The target is a DUF4406 domain-containing protein from Pseudomonadota.

Target sequence: MKRLYIAGPMSGLPDLNFPAFHAEAARLRDLGYRVVNPAEINVDPSLGWAACMRADIAQLVTCDGVALLPGWENSRGARLEQHIAQSLGMPTVPAAALVDRVTEVEPCTC

Starting nanobody, numbered sequentially along the chain: DVQLVESGGGLVQPGGSLRLSCAASGFTISDYDMSWFRQAPGKEREFIGAIRSDSSKTYYADSEKGRFTISRDNSKNTLYLQMNSLRPEDTAVYYCAALRVDYDRPYGMNYYWGQGTLVTVSS

This is the structural model for those sequences.
């Protein structure tokens, strides 16, 4: 089962853009992905950018790929996450391009 | 080499129509979810719609519902975007993209972009 990290802009947007993160997380989960959603990780943004980013990166490195929200190119955090993912050989794709339902892999019985 | 090449862009008057093509080489589009994006000057790249690898089922951004039609011809290895009732706001570089997820491999996602074709909607 593929685990996807959602990356996108938060700072300077209404409600830290959490509605967009939550909506995309719900959509990808309905398709069958496991989703790491930073808006669910960073429940207290008053901890500061670096603390939130450390928590996000800890989850990012466990994922199979990154789903990019619109505007990620203008976000310091999202650019860093994309750079880390790319450097680790993790695919980074626009979230909107993920439209197919995930087919579950049967558990190994060996 | 894997390549996606868009064509069919150009100048068209408001209310007009255009059909864009996206020809693939180095891989077979029948295995890929194919999508269209566009980017107007000074704006973010915007999703238009996608067509699944296994069907003619298509998905469209709400803003484009009813005006644009995505189709594919696997025998020609080509993706199409039919655009009707064009407006000046549709002026952008249009890109196609191909995505395949390999659920049996870690990090198994193949994702390719084309170089874009310019559509200008102007009197």
């Amino acid at each position: 089962m593929k685990r996807l990290y959602i990356a996108g802009p938060m700072s300077g947007l209404p409600d830290l853009n959490f509605p967009a993160f939550h909506a995309e997380a719900a959509r990808l989960r309905d398709l069958g992905y496991r989703v790491v959603n930073p808006a669910e990780i960073n429940v207290d943004p008053s901890l500061g950018w670096a603390a939130c980013m450390r928590a996000d990166i800890a989850q990012l490195v466990t994922c199979d790929g990154v789903a990019l929200l619109p505007g990620w190119e203008n976000s310091r955090g999202a650019r860093l996450e994309q750079h880390i993912a790319q450097s680790l050989g993790m695919p980074t794709v626009p979230a909107a391009a993920l439209v197919d339902r995930v087919t579950e892999v049967e558990p190994c019985t060996c | 080499d894997v390549q996606l090449v868009e064509s069919g862009g150009g100048l068209v008057q408001p209310g007009g129509s255009l059909r864009l093509s996206c020809a693939a080489s180095g891989f077979t589009i029948s295995d890929y979810d194919m999508s269209w994006f566009r980017q107007a000057p000074g704006k973010e790249r915007e999703f238009i719609g996608a067509i699944r690898s296994d069907s003619s089922k298509t998905y469209y951004a709400d803003s484009e519902k009813g005006r644009f039609t995505i189709s594919r011809d696997n025998s020609k290895n080509t993706l199409y975007l039919q655009m009707n009732s064009l407006r000046p706001e549709d002026t952008a570089v249009y890109y196609c993209a191909a995505l395949r997820v390999d659920y049996d491999r870690p990090y198994g996602m193949n994702y390719y972009w084309g170089q874009g074709t310019l559509v200008t909607v102007s009197s």

All structures and binding outcomes here are computed predictions, not measurements.

The first variant makes four replacements in the binder: Ser35 to Gly, Arg52 to Lys, Arg105 to Lys and Tyr111 to Asn. It ranks far below the starting design, which remains the incumbent. Originally, Ser35 in CDR1 grazes target Ala97, and Arg52 in CDR2 forms a salt bridge with target Asp100. In CDR3, the Arg105 backbone hydrogen-bonds to target Lys2, and Tyr111 lies against target Val93 and Pro94. The variant cannot be placed reliably, and no single replacement can be blamed.

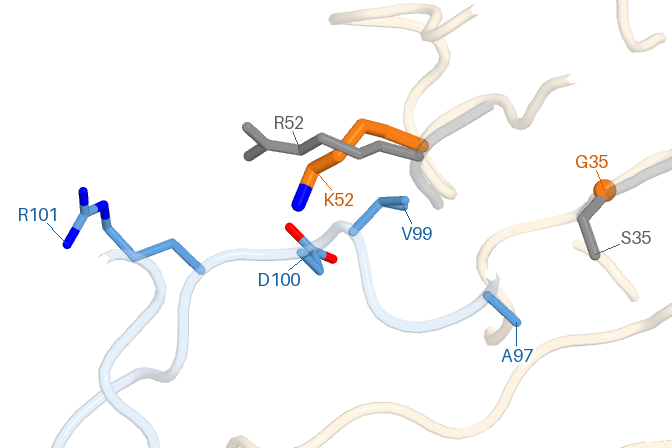
Arg52 to Lys and Ser35 to Gly, overlaid on the earlier pose, with old side chains gray, new ones orange, and target Ala97, Val99, Asp100 and Arg101 blue. Dashes in these pictures mark polar contacts in a single prediction; some don't hold up in repeat predictions, and the text doesn't count them.

Changing Tyr107 to Pro in CDR3 is predicted to weaken binding greatly. The tyrosine rests against target Asp64, Met90 and Pro91, whereas the variant has no dependable pose. Proline removes a broad aromatic surface and constrains the loop backbone, and either effect could be responsible.

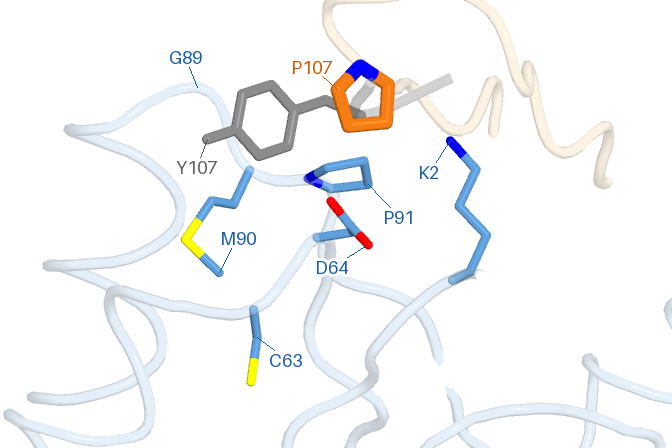
Tyr107 to Pro, with target residues including Asp64, Met90 and Pro91.

With Ser53 to Lys in CDR2, the modelled interaction gets stronger. The serine's hydrogen bond to target Asp100 gives way to a salt bridge. A positive charge plausibly suits this spot, since the binder's Asp33 and Asp54 also lie near that acidic loop residue. This variant becomes the incumbent.

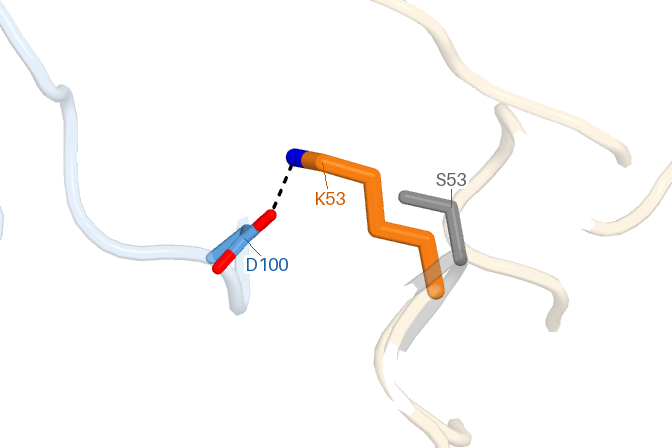
Ser53 to Lys beside target Asp100.

Val101 to Glu in CDR3 comes out far behind in the prediction. Valine sits against target Lys2, and although glutamate might seem a natural partner for lysine, no reliable complex emerges. The position probably needs nonpolar contact with the lysine's hydrocarbon chain, where a carboxylate would be costly to bury.

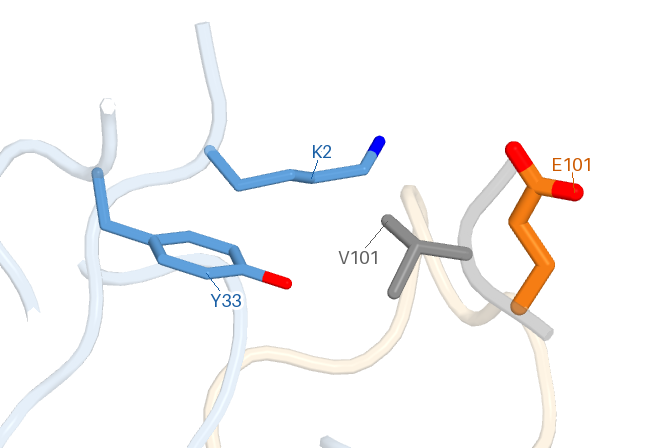
Val101 to Glu, overlaid on the earlier pose, with target Lys2 and Tyr33.

The variant with Tyr111 to Asp in CDR3 ranks much lower. The tyrosine ring covers Val93 and Pro94 on a target strand, while the aspartate variant has no well-defined placement. A short, charged side chain is likely a poor match for this nonpolar patch.

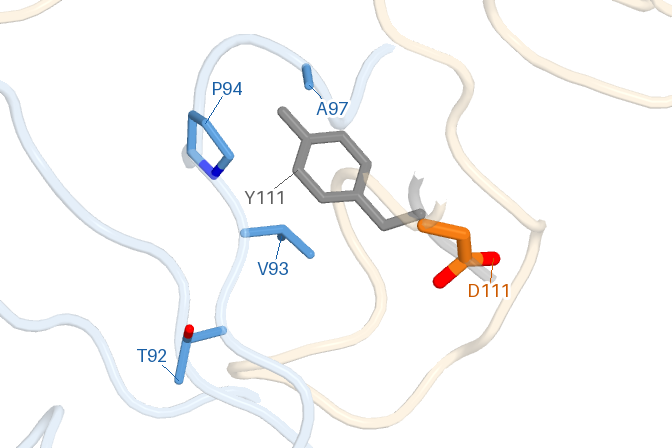
Tyr111 to Asp, overlaid on the earlier pose, with target Thr92, Val93, Pro94 and Ala97.

Tyr111 to Phe is predicted to strengthen binding greatly, and the variant takes over as incumbent. Phenylalanine keeps the contacts with target Val93 and Pro94 and lacks only the hydroxyl, which suggests that the patch prefers a wholly nonpolar ring. Elsewhere, binder Tyr103 gains contact with target Tyr33 and a hydrogen bond to the backbone of target Arg101, so a resettling of CDR3 may also contribute.

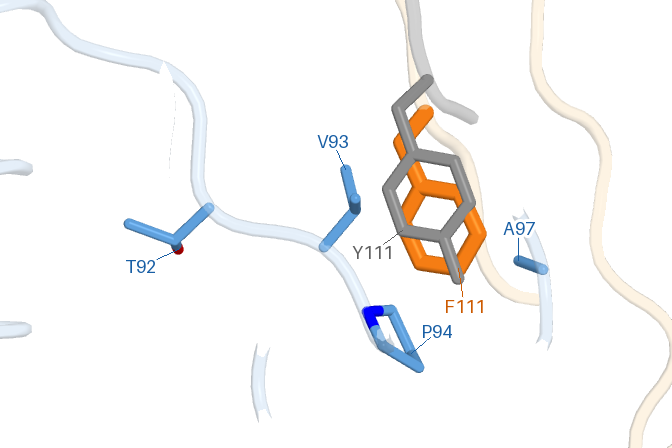
Tyr111 to Phe with target Thr92, Val93, Pro94 and Ala97.

Asp104 to Thr in CDR3 leaves the ranking about the same. Aspartate has no consistent partner, whereas threonine touches target Val105. Binder Glu44 also gains a hydrogen bond to target Asn74, and binder Arg52 meets target Val99. These added contacts bring no clear benefit, and the replacement is not kept.

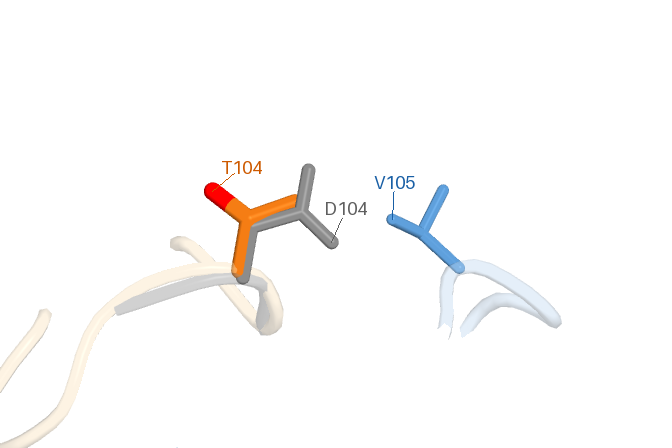
Asp104 to Thr beside target Val105.

Met109 to Ile in CDR3 comes out roughly level with the incumbent. Methionine reaches target Leu4, Pro91 and Val93, but the shorter, branched isoleucine retains only Pro91. Binder Tyr103 loses its recently gained contacts, while binder Leu99 picks up target Val93 and binder Arg52 picks up target Val99, perhaps in compensation. The incumbent stands.

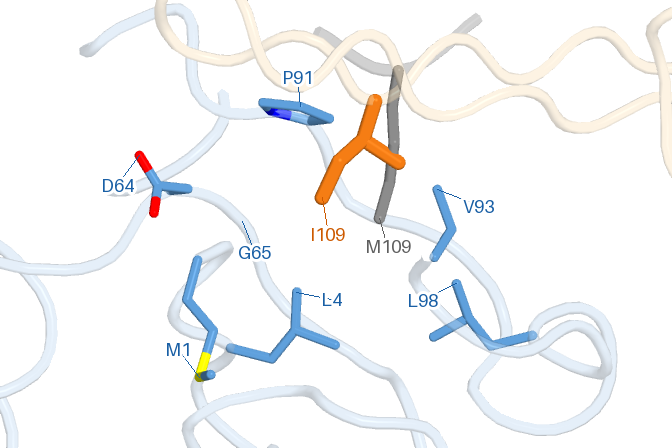
Met109 to Ile, with target residues including Leu4, Pro91 and Val93.

The next variant combines Asp33 to Ser in CDR1, Ser55 to Gly in CDR2, and Tyr103 to Val and Met109 to Ile in CDR3. It ranks higher and becomes the incumbent, carrying all four forward. Asp33 touches target Val99 but puts a negative charge near target Asp100, whereas the neutral Ser33 hydrogen-bonds to that aspartate through its backbone. Position 55 has no lasting contact either way. Val103 gives up the tyrosine's packing and hydrogen bonds for glancing contacts, and Ile109 again retains only target Pro91.

Binder Arg52 and Lys53 both lose their salt bridges to target Asp100, and binder Tyr59 loses its hydrogen bond to the backbone of target Val99. Relief of charge repulsion may outweigh these losses, but Asp33 to Ser is not tested alone and cannot be given the credit.

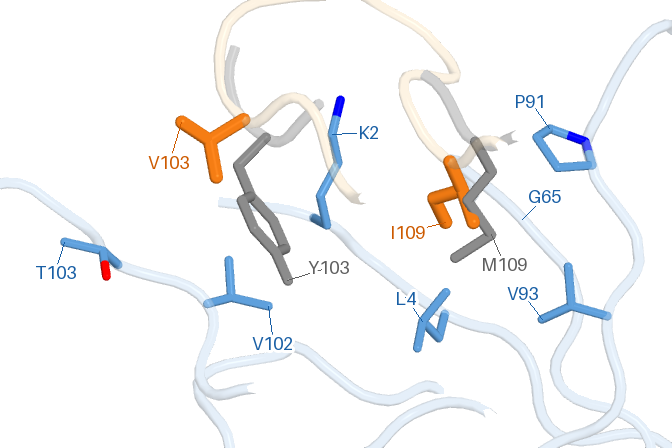
Tyr103 to Val and Met109 to Ile, with target residues including Lys2, Pro91, Val93 and Val102.

Together, Tyr32 to Phe in CDR1, Lys53 to Ile in CDR2, and Leu99 to Ile and Ile109 to Val in CDR3 make little difference to the prediction. Phe32 loses a faint contact with target Asp100, while Ile53 keeps both its packing and its backbone hydrogen bond there. Ile99 still meets target Val93, Ala97 and Leu98, and Val109 touches target Met1 as well as Pro91. Largely preserved packing may explain the tie, and none of the four is adopted.

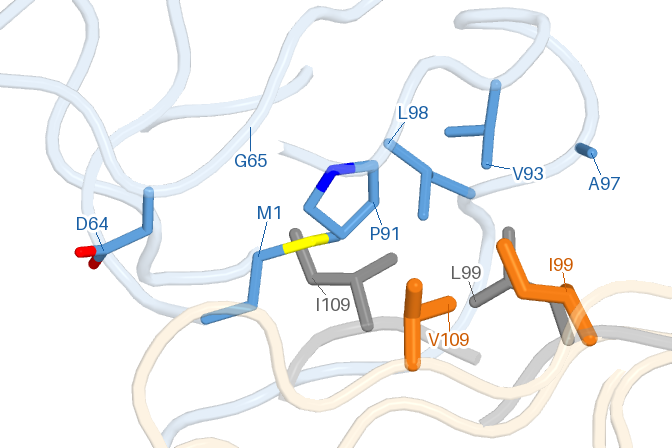
Leu99 to Ile and Ile109 to Val, with target residues including Met1, Pro91, Val93, Ala97 and Leu98.

With Ala50 to Glu in CDR2, the modelled interaction gets much weaker. Both side chains touch target Val99, but glutamate brings a negative charge close to target Asp100. That aspartate loses its hydrogen bond from the binder's Ser33 backbone, though it regains a salt bridge with binder Arg52. Repulsion and added bulk beside a nonpolar residue are the likely costs.

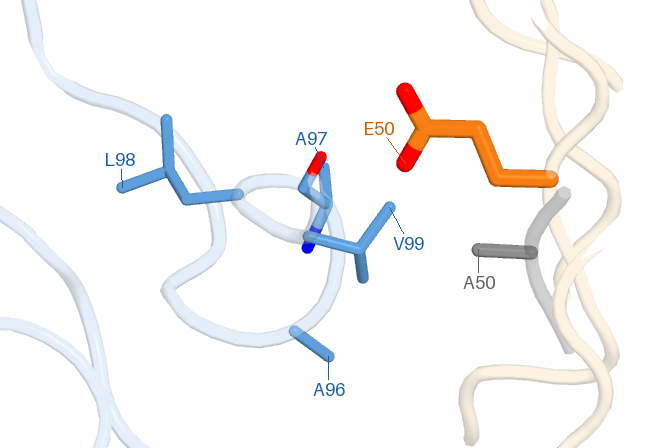
Ala50 to Glu with target Ala96, Ala97, Leu98 and Val99.

Arg105 to Lys in CDR3 ranks about even with the incumbent and is set aside. Either residue hydrogen-bonds to target Lys2 through its backbone, which probably explains why exchanging one basic side chain for another matters so little.

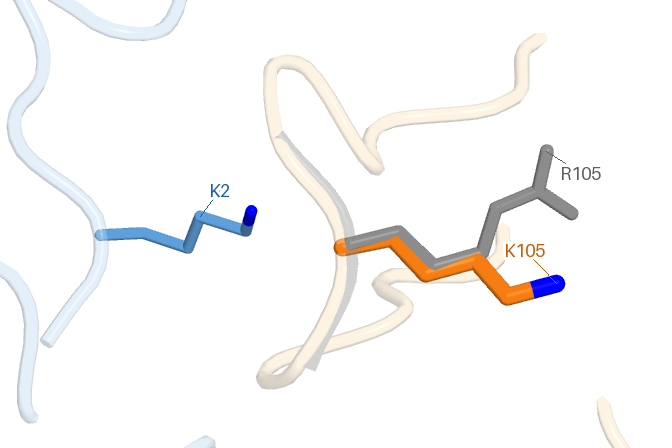
Arg105 to Lys beside target Lys2.

After Leu99 to Gln in CDR3, predicted binding is essentially unchanged. Leucine contacts target Val93, Ala97 and Leu98, and the more polar glutamine keeps only Leu98. New contacts may make up the difference, as binder Val101 reaches target Tyr33 and binder Ile109 reaches target Leu4 and Asp64. Leucine stays.

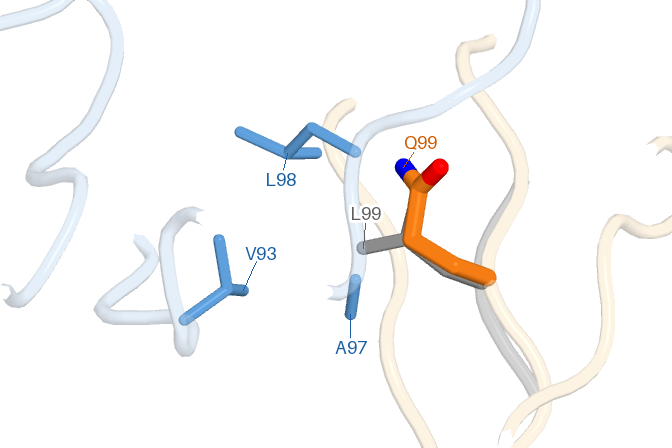
Leu99 to Gln with target Val93, Ala97 and Leu98.

Val103 to Ser in CDR3 comes out neither ahead nor behind. Valine only brushes target Lys2, Val102, Thr103 and Glu104, and serine brushes Lys2 alone. There seems to be little interaction left to lose here, and the incumbent is retained.

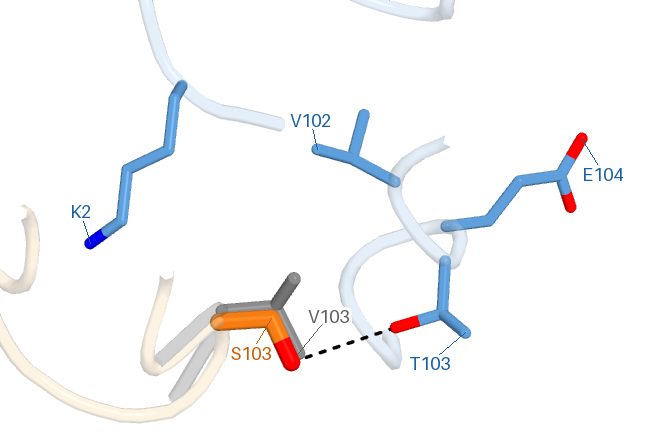
Val103 to Ser with target Lys2, Val102, Thr103 and Glu104.

Changing Arg52 to Pro in CDR2 leaves the modelled interaction about as strong as before. Arginine lies against target Val99 and Asp100 and hydrogen-bonds to the Val99 backbone, but it also sits near the positive charge of target Arg101. Proline keeps just the packing against target Val99. Lost contacts and relieved repulsion may cancel, and the incumbent keeps arginine.

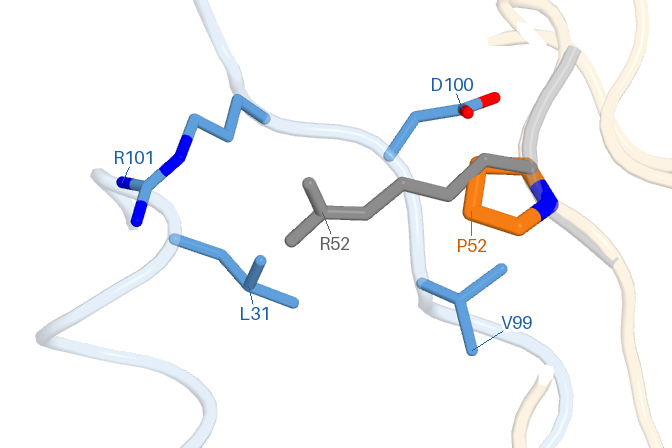
Arg52 to Pro with target Leu31, Val99, Asp100 and Arg101.

Lys53 to Ser, which restores the starting residue, ranks about the same and is not carried forward. The backbone hydrogen bond to target Asp100 persists, and a side-chain hydrogen bond replaces the lysine's packing, while binder Ser33 and Arg52 each lose a contact with that aspartate. Lysine's earlier advantage may have depended on its salt bridge, which this incumbent no longer has.

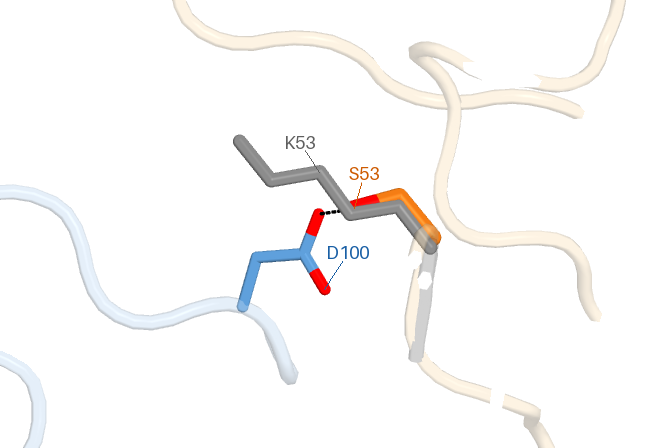
Lys53 to Ser beside target Asp100.

A variant combining Lys53 to His in CDR2 with Leu99 to Ala, Asp102 to Ser and Phe111 to Val in CDR3 comes out behind in the prediction. His53 keeps the contacts with target Asp100 and adds a hydrogen bond, and Ser102 preserves the backbone bond to target Lys2. However, Ala99 loses target Val93 and only skims Ala97 and Leu98, while Val111 holds target Val93 but loses Pro94. Thinner nonpolar packing is a plausible cause, though the individual effects cannot be separated.

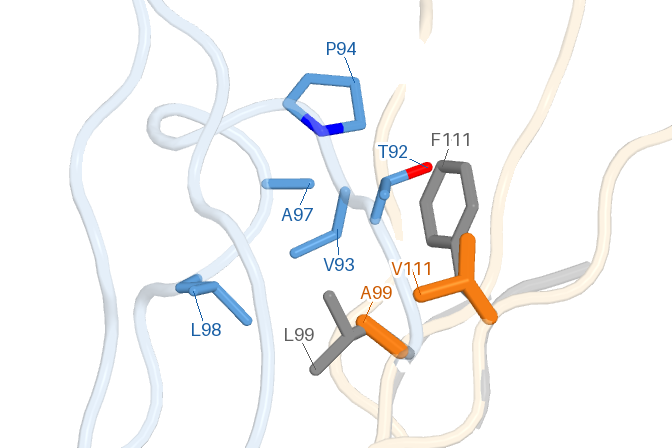
Leu99 to Ala and Phe111 to Val with target Thr92, Val93, Pro94, Ala97 and Leu98.

The best design overall is the incumbent carrying Asp33 to Ser, Ser53 to Lys, Ser55 to Gly, Tyr103 to Val, Met109 to Ile and Tyr111 to Phe. It ranks far higher than the start, and its interface is predicted with confidence.

Final sequence: DVQLVESGGGLVQPGGSLRLSCAASGFTISDYSMSWFRQAPGKEREFIGAIRKDGSKTYYADSEKGRFTISRDNSKNTLYLQMNSLRPEDTAVYYCAALRVDVDRPYGINFYWGQGTLVTVSS

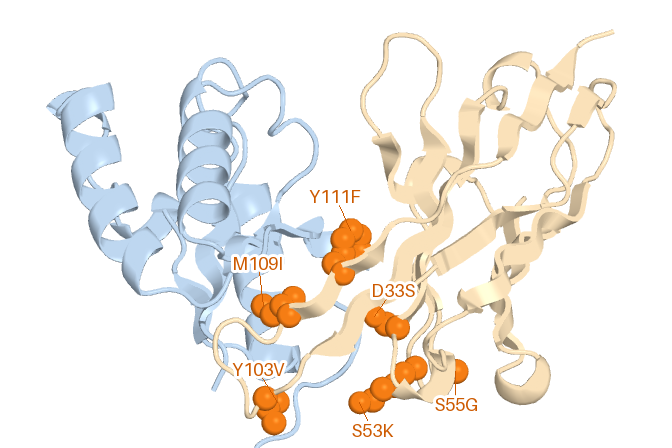
The whole final complex, with the target pale blue, the binder pale orange and the side chains that differ from the start as orange spheres.

The predictions favor a binder that covers the target's largely nonpolar stretch from Met90 to Val99. The clearest preferences are for an aromatic ring at binder position 111, with Phe well ahead of Tyr, and for keeping Tyr107 against target Met90 and Pro91. A small Ala50 suits target Val99, and a nonpolar Val101 suits target Lys2. The binder's framework adds Phe37 and Trp113 against target Pro94 and Phe47 against target Ala96, although no variant tests these.

Around target Asp100, the predictions favor neutral or positive binder residues, with backbone hydrogen bonds from positions 33 and 53. Binder positions 102 and 105 likewise hold target Lys2 through the backbone. There is more freedom at binder position 109, which accepts several nonpolar side chains, and in the final design Pro52, Ser53, Gln99, Ser103 and Lys105 are each tolerated.

The changes to avoid, by these predictions, are acidic side chains at binder positions 50, 101 and 111, proline at 107, and probably shrinking the side chains at 99 and 111 together.